# Substitutions in a minibinder against the toxin MazF

The binder covers a patch of Streptococcus MazF made of an exposed loop, the strand that follows it and a neighbouring helix. Tyrosines and isoleucines lie here among polar side chains and accessible backbone groups. The binder has 64 residues in three helices. All structures and outcomes are computed, with each substitution judged by a model's assessment of the predicted interface and none by experiment.

Target sequence: MNDIEVYSVLVSCINYADGTGSKIRPAVVVKFNNEVIRTYRLTTKYENKSDYIKSQYLEVIDWAKANLKRRSWIDTIQYYDLENKGFNIKIIGKLSDRDIERLKDFLKGRGL

Starting binder: QTAEELERELAEGIEEKRELKKKNPSMSDQGIVILSKFFKKAKTLEEKRKVIDSFREKLEELQQ

Folding the sequences together gives this model.
């Protein structure tokens, strides 16, 4: 197991049967236990989204501190529950303190 | 565009999302709850249409 914390940024690796791999997106951990890691996906695609979608994205202000490569948004439309099996998950960073507080407030304001 | 037609489109979108979840079981149903909340909150048929169109945009993204 990597040292998972709430608000860690992770990537997961999935092997396709044809050897091409899968699309791998970074995600933010919002809750976990020994068996399940609940995540929101990160995306770099924001500008061309509808207002409905944009209202549910939260910008990561300190993306570089979180070890992300460019401007990124947390997609809170739905979460993904991943199995907590360290060999498929790599922790790459963690949200900054201010982005953690922004995410907490964002989720609370939306009843999430 | 009638309220009944929008309700049918809403139900179709929800069913399509559930089919996507069968292919990716890690995916939550939170998006359906949020969709239903926005749809009920929208005051006009035009606003409800925008909610449905935006949800279908998201469905297309999720299929990628």
């Amino acid at each position: 197991m990597n040292d998972i914390e709430v608000y860690s940024v992770l990537v997961s690796c999935i092997n396709y049967a044809d050897g091409t791999g899968s699309k791998i997106r970074p995600a933010v951990v919002v809750k976990f236990n020994n068996e399940v890691i609940r995540t929101y996906r990160l995306t770099t695609k924001y500008e061309n989204k509808s207002d409905y979608i944009k209202s549910q994205y939260l910008e990561v202000i300190d993306w570089a501190k979180a070890n992300l490569k460019r401007r990124s948004w947390i997609d809170t439309i739905q979460y993904y529950d991943l199995e907590n099996k360290g060999f498929n998950i790599k922790i790459i960073g963690k949200l900054s303190d201010r982005d953690i507080e922004r995410l907490k407030d964002f989720l609370k304001g939306r009843g999430l | 565009q009638t309220a009944e037609e929008l309700e049918r489109e809403l139900a179709e979108g929800i069913e399509e999302k559930r089919e996507l979840k069968k292919k990716n079981p890690s995916m939550s149903d939170q998006g359906i709850v949020i969709l239903s909340k926005f749809f009920k909150k929208a005051k006009t048929l035009e606003e409800k249409r925008k909610v449905i169109d935006s949800f279908r945009e998201k469905l297309e993204e999720l299929q990628q």

Each round modifies the reference, meaning the best design so far, and is compared with it. Residues of MazF are marked as the target's; all others belong to the binder.

## Round 1: Glu61Asp/Leu62Ile

In helix 3, Glu61 forms a salt bridge with target Lys49 and sits near the like-charged target Asp75, while Leu62 grazes target Gln78 and Tyr80. Predicted binding is reduced. Aspartate keeps the salt bridge and isoleucine remains peripheral, so the contacts do not explain the loss.

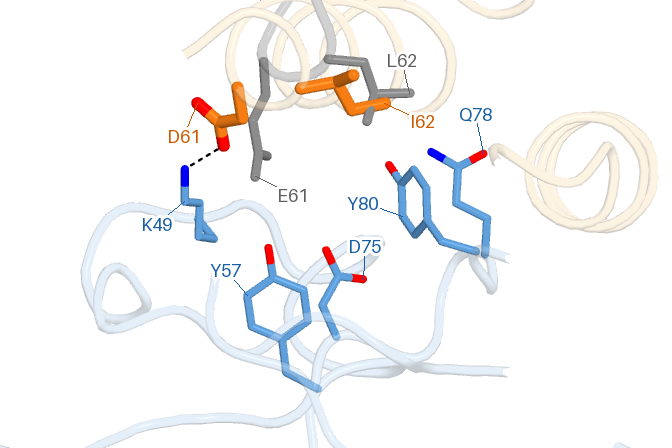
Glu61Asp/Leu62Ile, with old side chains in gray, new ones in orange and target residues, including Lys49, Gln78 and Tyr80, in blue. Only one of the repeated predictions is pictured each time, with dashes for its possible hydrogen bonds; some don't hold up in repeat predictions, and the text doesn't count them.

## Round 2: Met27Tyr

Met27, in the loop before helix 2, rests against target Gln78 and Tyr80. Computed binding goes down sharply. Tyrosine makes only glancing contact, and hydrogen bonds from Ser26 and Ser28 to the backbone of target Asp81 and Tyr79 disappear. The rigid ring probably keeps the loop from seating.

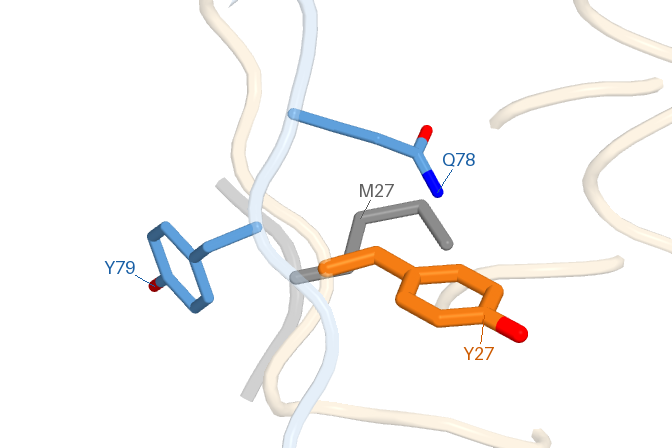
Met27Tyr beside target Gln78 and Tyr79, with the old binder laid onto the new pose.

## Round 3: Gly31Pro/Leu62Ser

Gly31, in helix 2, shares a backbone hydrogen bond with target Ile77; Leu62 lies at the rim. The variant is predicted to bind better and becomes the reference. Proline cannot donate that bond but packs against target Ile77 and Gln78, and Ser28 gains hydrogen bonds to target Gln78. Ser62 has no lasting contact, so proline is the likelier contributor, though the pair does not isolate it.

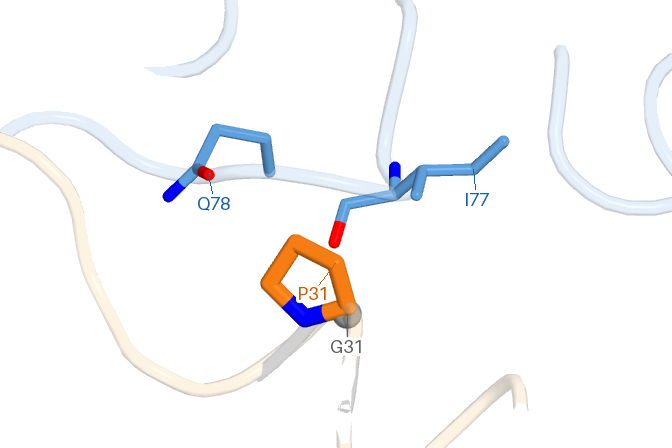
Gly31Pro with target Ile77 and Gln78.

## Round 4: Ser28Phe/Gln64Asn

Loop residue Ser28 hydrogen-bonds to target Gln78 and Tyr79, while the terminal Gln64 brushes target Tyr16, Lys23 and Arg25. The modelled interface deteriorates greatly. Phe28 lies against target Gln78, Tyr79 and Leu112, and Asn64 bonds to target Ala17 and Arg41, but the binder shifts and Ser26 and Met27 lose their hold. Replacing a small hydrogen-bonding residue with a bulky one is the probable cause.

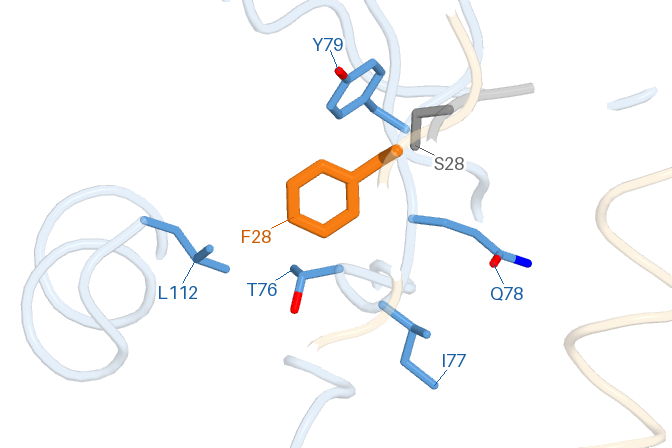
Ser28Phe with target residues Thr76 to Tyr79 and Leu112.

## Round 5: Gln30Pro/Glu60Lys

From helix 2, Gln30 hydrogen-bonds to target Tyr40 and the backbone of target Thr76 and Ile77, and leans on target Tyr79 and Leu112. Glu60, in helix 3, has no stable partner on MazF. By the model, this variant is far less likely to bind. Pro30 meets target Ile77 and Gln78 in a shifted pose, while Lys60 stays free. The missing glutamine amide may be what holds the binder in register.

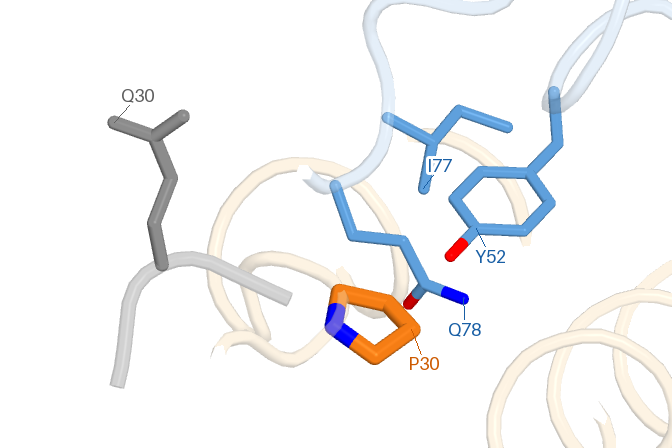
Gln30Pro near target Tyr52, Ile77 and Gln78, with the old binder superimposed on the new pose.

## Round 6: Gln30Pro/Ser62Leu

The hydrogen-bonding Gln30 again becomes proline, and the unengaged Ser62 returns to leucine. Predicted binding is greatly reduced. Leu62 reaches target Gln78 and Tyr80, but the binder moves and Pro30 has no consistent contact. The shared proline is the likely cause in both rounds.

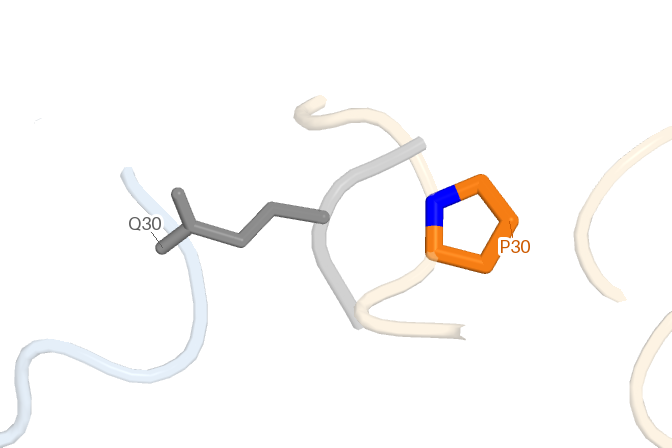
Gln30Pro, with the old binder laid onto the new pose and no target residue close enough to draw.

## Round 7: Gln30Asp/Lys50Asp

Gln30 bonds to the target loop's backbone, whereas Lys50, in helix 3, only skims target Tyr52. Computed binding goes down. In the altered pose Asp50 hydrogen-bonds to target Ser50, but Asp30 retains just the contact with target Leu112. Aspartate is shorter than glutamine and lacks its hydrogen-bond donor, which plausibly accounts for the decline.

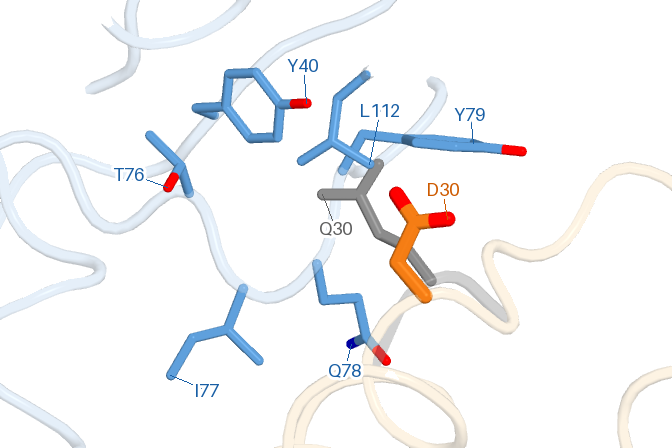
Gln30Asp with target Tyr40, Thr76 to Tyr79 and Leu112.

## Round 8: Glu47Asp/Glu61Gln

At opposite ends of helix 3, Glu47 lightly touches target Tyr52 and Glu61 pairs with target Lys49. The variant is predicted to bind much worse, and the model cannot place it reliably. Neutralizing the salt bridge may be responsible, but the substitutions are not tested separately.

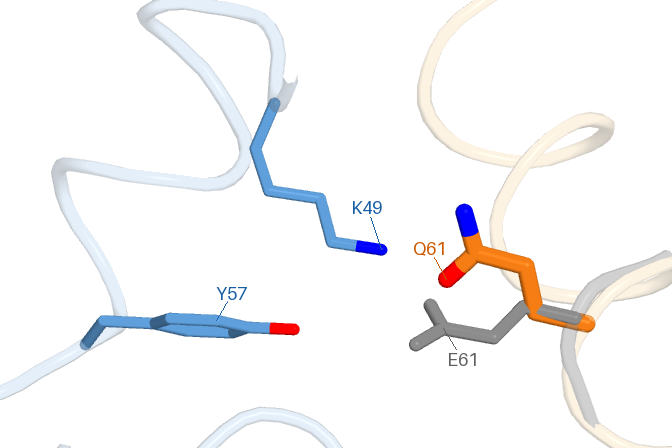
Glu61Gln near target Lys49 and Tyr57, with the variant laid onto the reference pose.

## Round 9: Pro31Leu/Gln64Leu

Pro31 sits against target Ile77 and Gln78, and Gln64 is marginal to the interface. Predicted binding is reduced. Leu31 packs against target Ile77 alone, Leu64 grazes target Tyr16, and both Met27 and Ser28 lose contacts with target Gln78. Compact proline seems to fit this loop more closely.

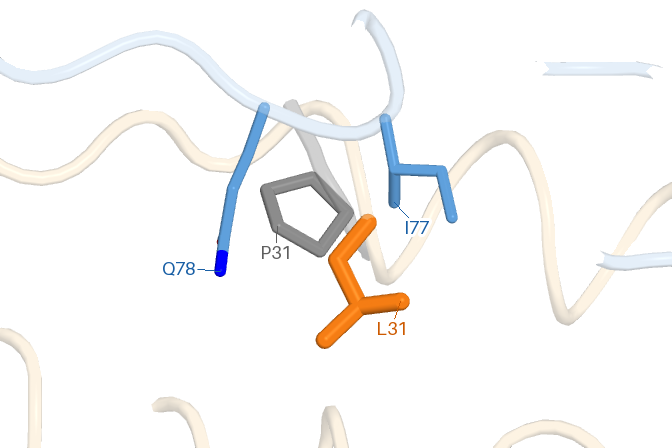
Pro31Leu beside target Ile77 and Gln78.

## Round 10: Lys58Phe

Lys58, in helix 3, lies along target Ile53 and Ile77, hydrogen-bonds to target Tyr57 and forms a salt bridge with target Asp75. Computed binding falls steeply, leaving no trustworthy pose to inspect. A bulky, neutral ring presumably cannot replace a flexible chain with a charged tip.

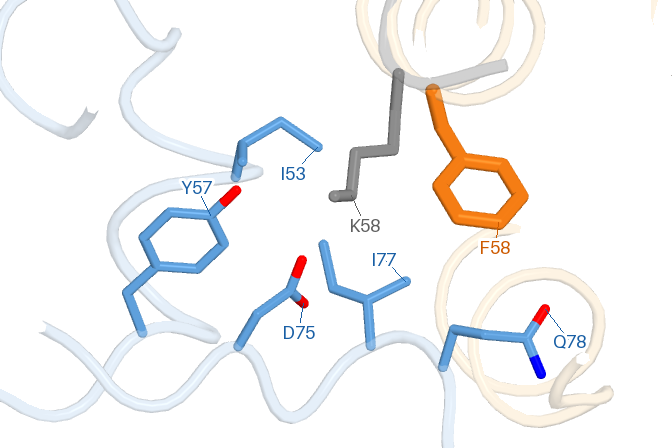
Lys58Phe, overlaid on the reference pose, with target Ile53, Tyr57, Asp75 and Ile77.

## Round 11: Phe55Lys

Phe55, in helix 3, contacts target Ile53. The model finds the variant far less likely to bind and settles on no dependable arrangement. Lysine may put a charge into nonpolar surroundings or disturb the binder's own helix packing.

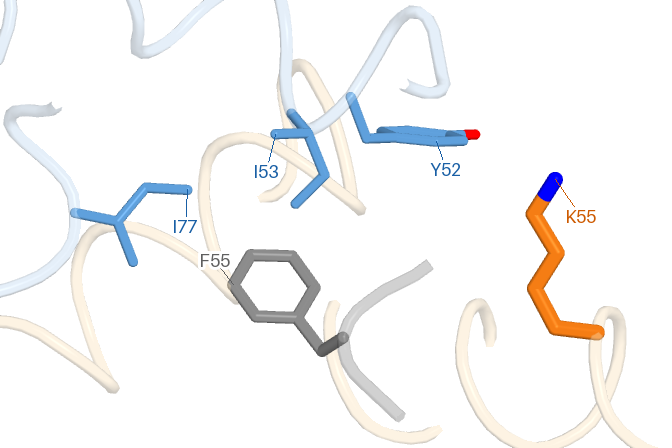
Phe55Lys, overlaid on the reference pose, with target Tyr52, Ile53 and Ile77.

## Round 12: Lys58Arg

Lys58 pairs with target Asp75 and also contacts target Ile53, Tyr57 and Ile77. With arginine, the design is predicted to bind worse. The salt bridge and packing against target Ile77 survive, but the contacts with target Ile53 and Tyr57 do not. Shape appears to matter here along with charge.

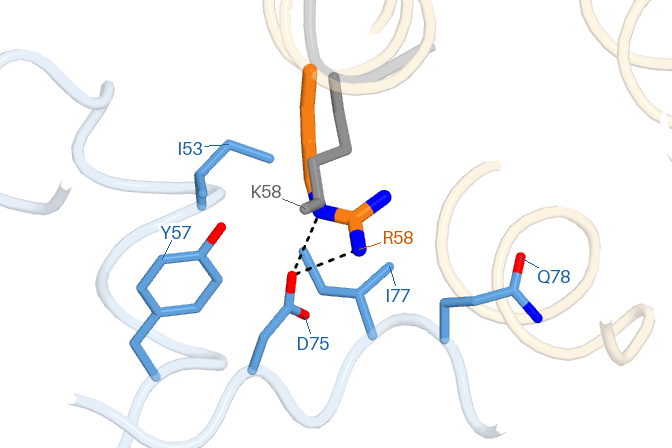
Lys58Arg among target Ile53, Tyr57, Asp75 and Ile77.

## Round 13: Gln30Phe/Gln64Leu

Gln30 bonds to target Tyr40, Thr76 and Ile77, while Gln64 hardly engages MazF. The modelled interface deteriorates severely. Phe30 packs against target Ile77 and Gln78, Leu64 stays peripheral, and the displaced binder loses contacts through Ser26 and Met27. Nonpolar packing seems a poor replacement for the amide's hydrogen bonds.

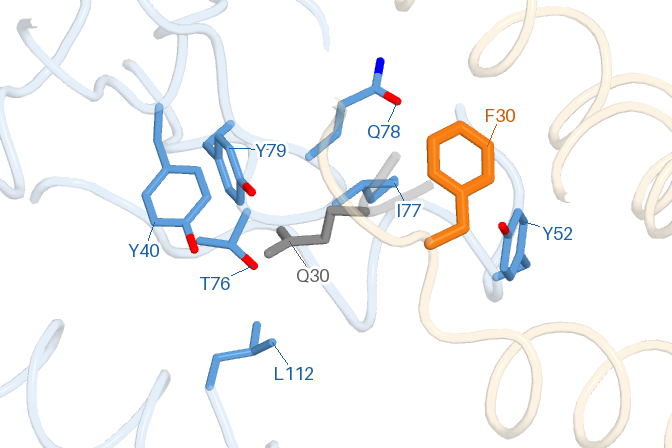
Gln30Phe with target Tyr40, Tyr52, Thr76 to Tyr79 and Leu112.

## Round 14: Ser26Ala/Ser62Leu

Loop residue Ser26 bonds backbone to backbone with target Asp81, and Ser62 has no regular partner. Predicted binding is improved, and both substitutions enter the reference. Ala26 keeps the backbone bond and adds packing against target Tyr80, while Leu62 meets target Gln78. Either nonpolar contact could contribute. Gln30 loses its bond to target Tyr40, which suggests that this bond is dispensable.

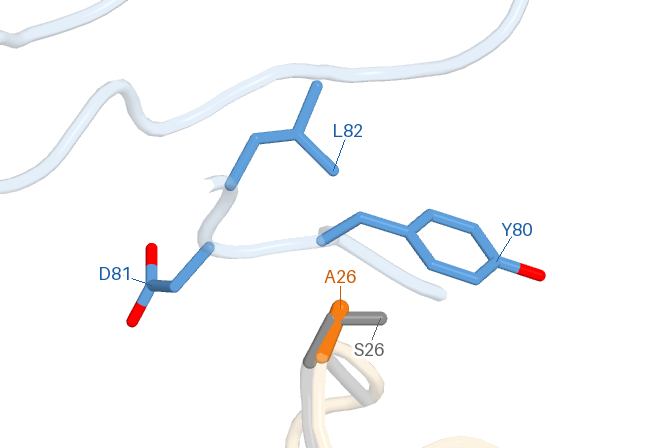
Ser26Ala beside target Tyr80, Asp81 and Leu82.

## Round 15: Leu35Gly/Lys58Leu

Leu35, in helix 2, just reaches target Tyr52, and Lys58 holds the salt bridge to target Asp75. Computed binding goes down. Gly35 makes no persistent contact, and Leu58 packs against target Tyr52 and Ile77 without pairing with the aspartate. Both the lost charge and glycine's tendency to loosen helices could be involved.

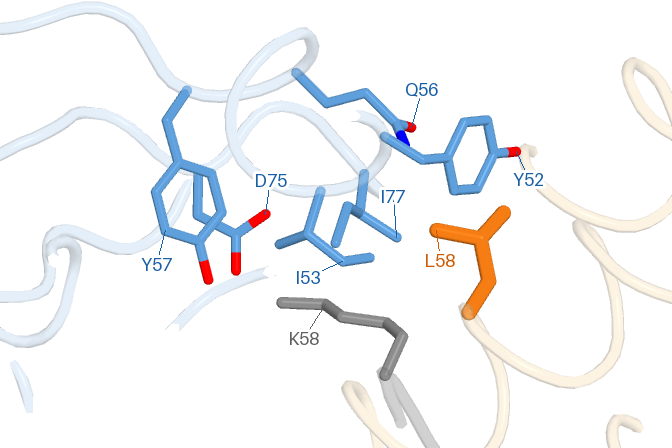
Lys58Leu with target Tyr52, Ile53, Asp75 and Ile77.

## Round 16: Lys17Arg/Gln30Met

Lys17, in helix 1, hydrogen-bonds to target Gln78, and Gln30 to the backbone of target Thr76 and Ile77. The variant is predicted to bind far worse. Arg17 preserves its bond, but the binder shifts and Met30 ends up against target Arg110. Methionine is close to glutamine in length, so the missing amide is again the likely reason.

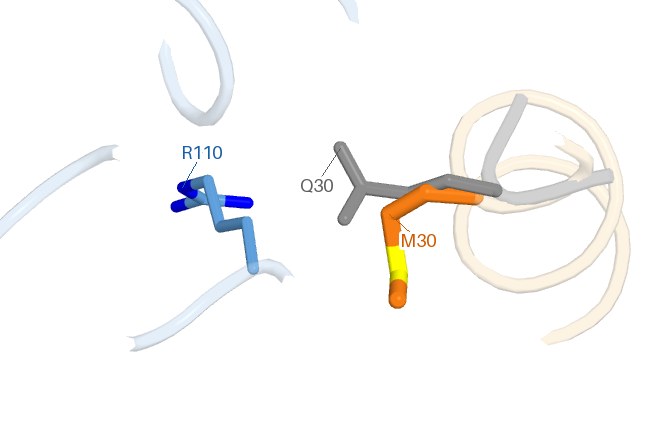
Gln30Met near target Arg110, with the old binder superimposed on the new pose.

## Round 17: Leu35Phe

Leu35 has only a faint contact with target Tyr52. The modelled interface improves, and Phe35 is carried forward. Its ring packs against target Ile77; Ile34 also gains contact with target Gln56, and Glu47 and Lys50 with target Tyr52. The larger side chain probably fills space that leucine leaves open, outweighing the loss of the bond from Lys58 to target Tyr57.

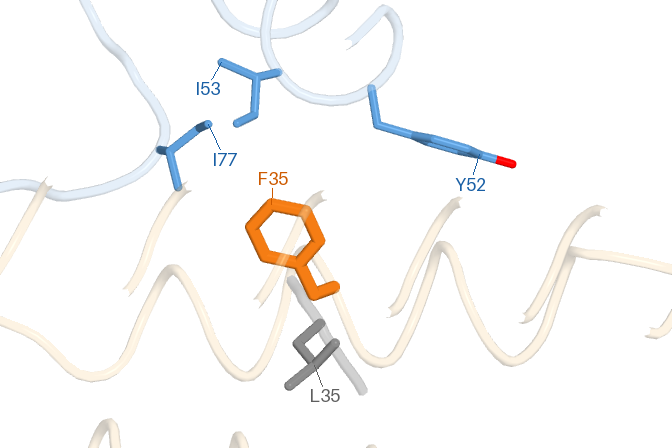
Leu35Phe with target Tyr52, Ile53 and Ile77.

## Round 18: Ala26Ser/Ser54Ala

Ala26 touches target Tyr80 and bonds to target Asp81. Ser54, in helix 3, hydrogen-bonds to target Ser50 and rests on target Tyr52. Predicted binding is essentially unchanged, and the reference stays. Ser26 keeps the backbone bond and Ala54 the tyrosine contact, which may be the more important interactions at these positions.

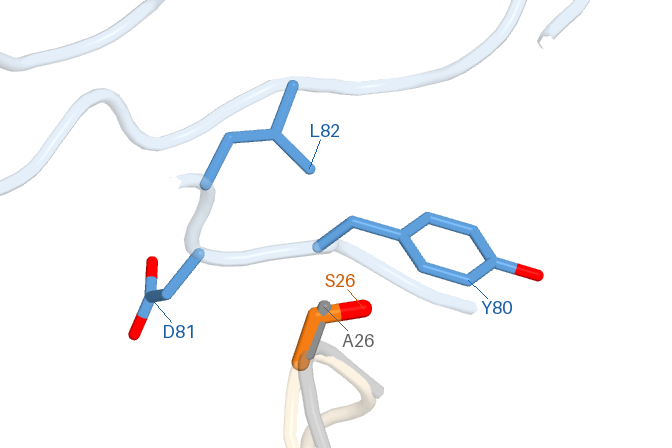
Ala26Ser beside target Tyr80, Asp81 and Leu82.

## Round 19: Met27Leu/Ser54Ala

Met27 lies against target Gln78 and Tyr80, and Ser54 contacts target Ser50 and Tyr52. Computed binding holds about level, so the reference is retained. Leu27 reproduces methionine's packing, and Ala54 still meets target Tyr52. An aliphatic side chain appears sufficient at 27, and the hydroxyl at 54 again looks optional.

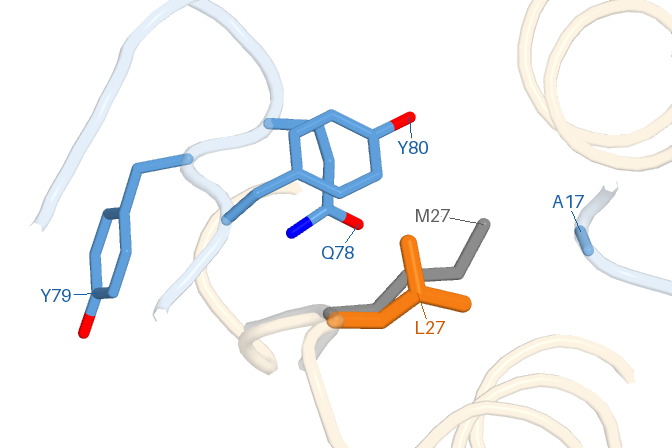
Met27Leu with target Ala17, Gln78, Tyr79 and Tyr80.

## The design with Ser26Ala/Gly31Pro/Leu35Phe

The best design is the reference from round 17, which has a confidently modelled interface and is predicted to bind far better than the start. Position 62 is back at its original leucine.

Final binder: QTAEELERELAEGIEEKRELKKKNPAMSDQPIVIFSKFFKKAKTLEEKRKVIDSFREKLEELQQ

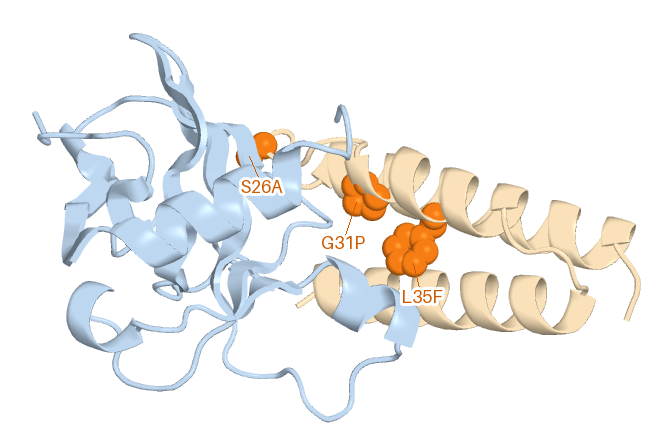
The whole final complex, with the target pale blue, the binder pale orange and side chains that differ from the start as orange spheres.

## What MazF wants from a binder

The predictions favor close pairing with the target's backbone between Thr76 and Asp81. Gln30 bonds to target Thr76 and Ile77, Ser28 to target Gln78 and Tyr79, and the backbone of a small residue at 26 to target Asp81. Around these bonds they favor well-fitted nonpolar groups: methionine or leucine at 27, proline at 31, and phenylalanine at 35 beside Ile34 on target Ile77.

Toward the target's helix, Phe38 and Val51 cover target Tyr52, although neither is varied. The preferred designs keep phenylalanine at 55, lysine at 58 facing target Asp75, and glutamate at 61 facing target Lys49. Position 54 accepts serine or alanine.

The predictions disfavor aromatic rings at 27, 28 and 58, lysine at 55, and loss of either salt bridge; even the charge-preserving variants at 58 and 61 fall short. Some of these preferences rest on paired substitutions. The most consistent is to keep Gln30, since every variant with proline, aspartate, phenylalanine or methionine there shifts the pose and reduces predicted binding.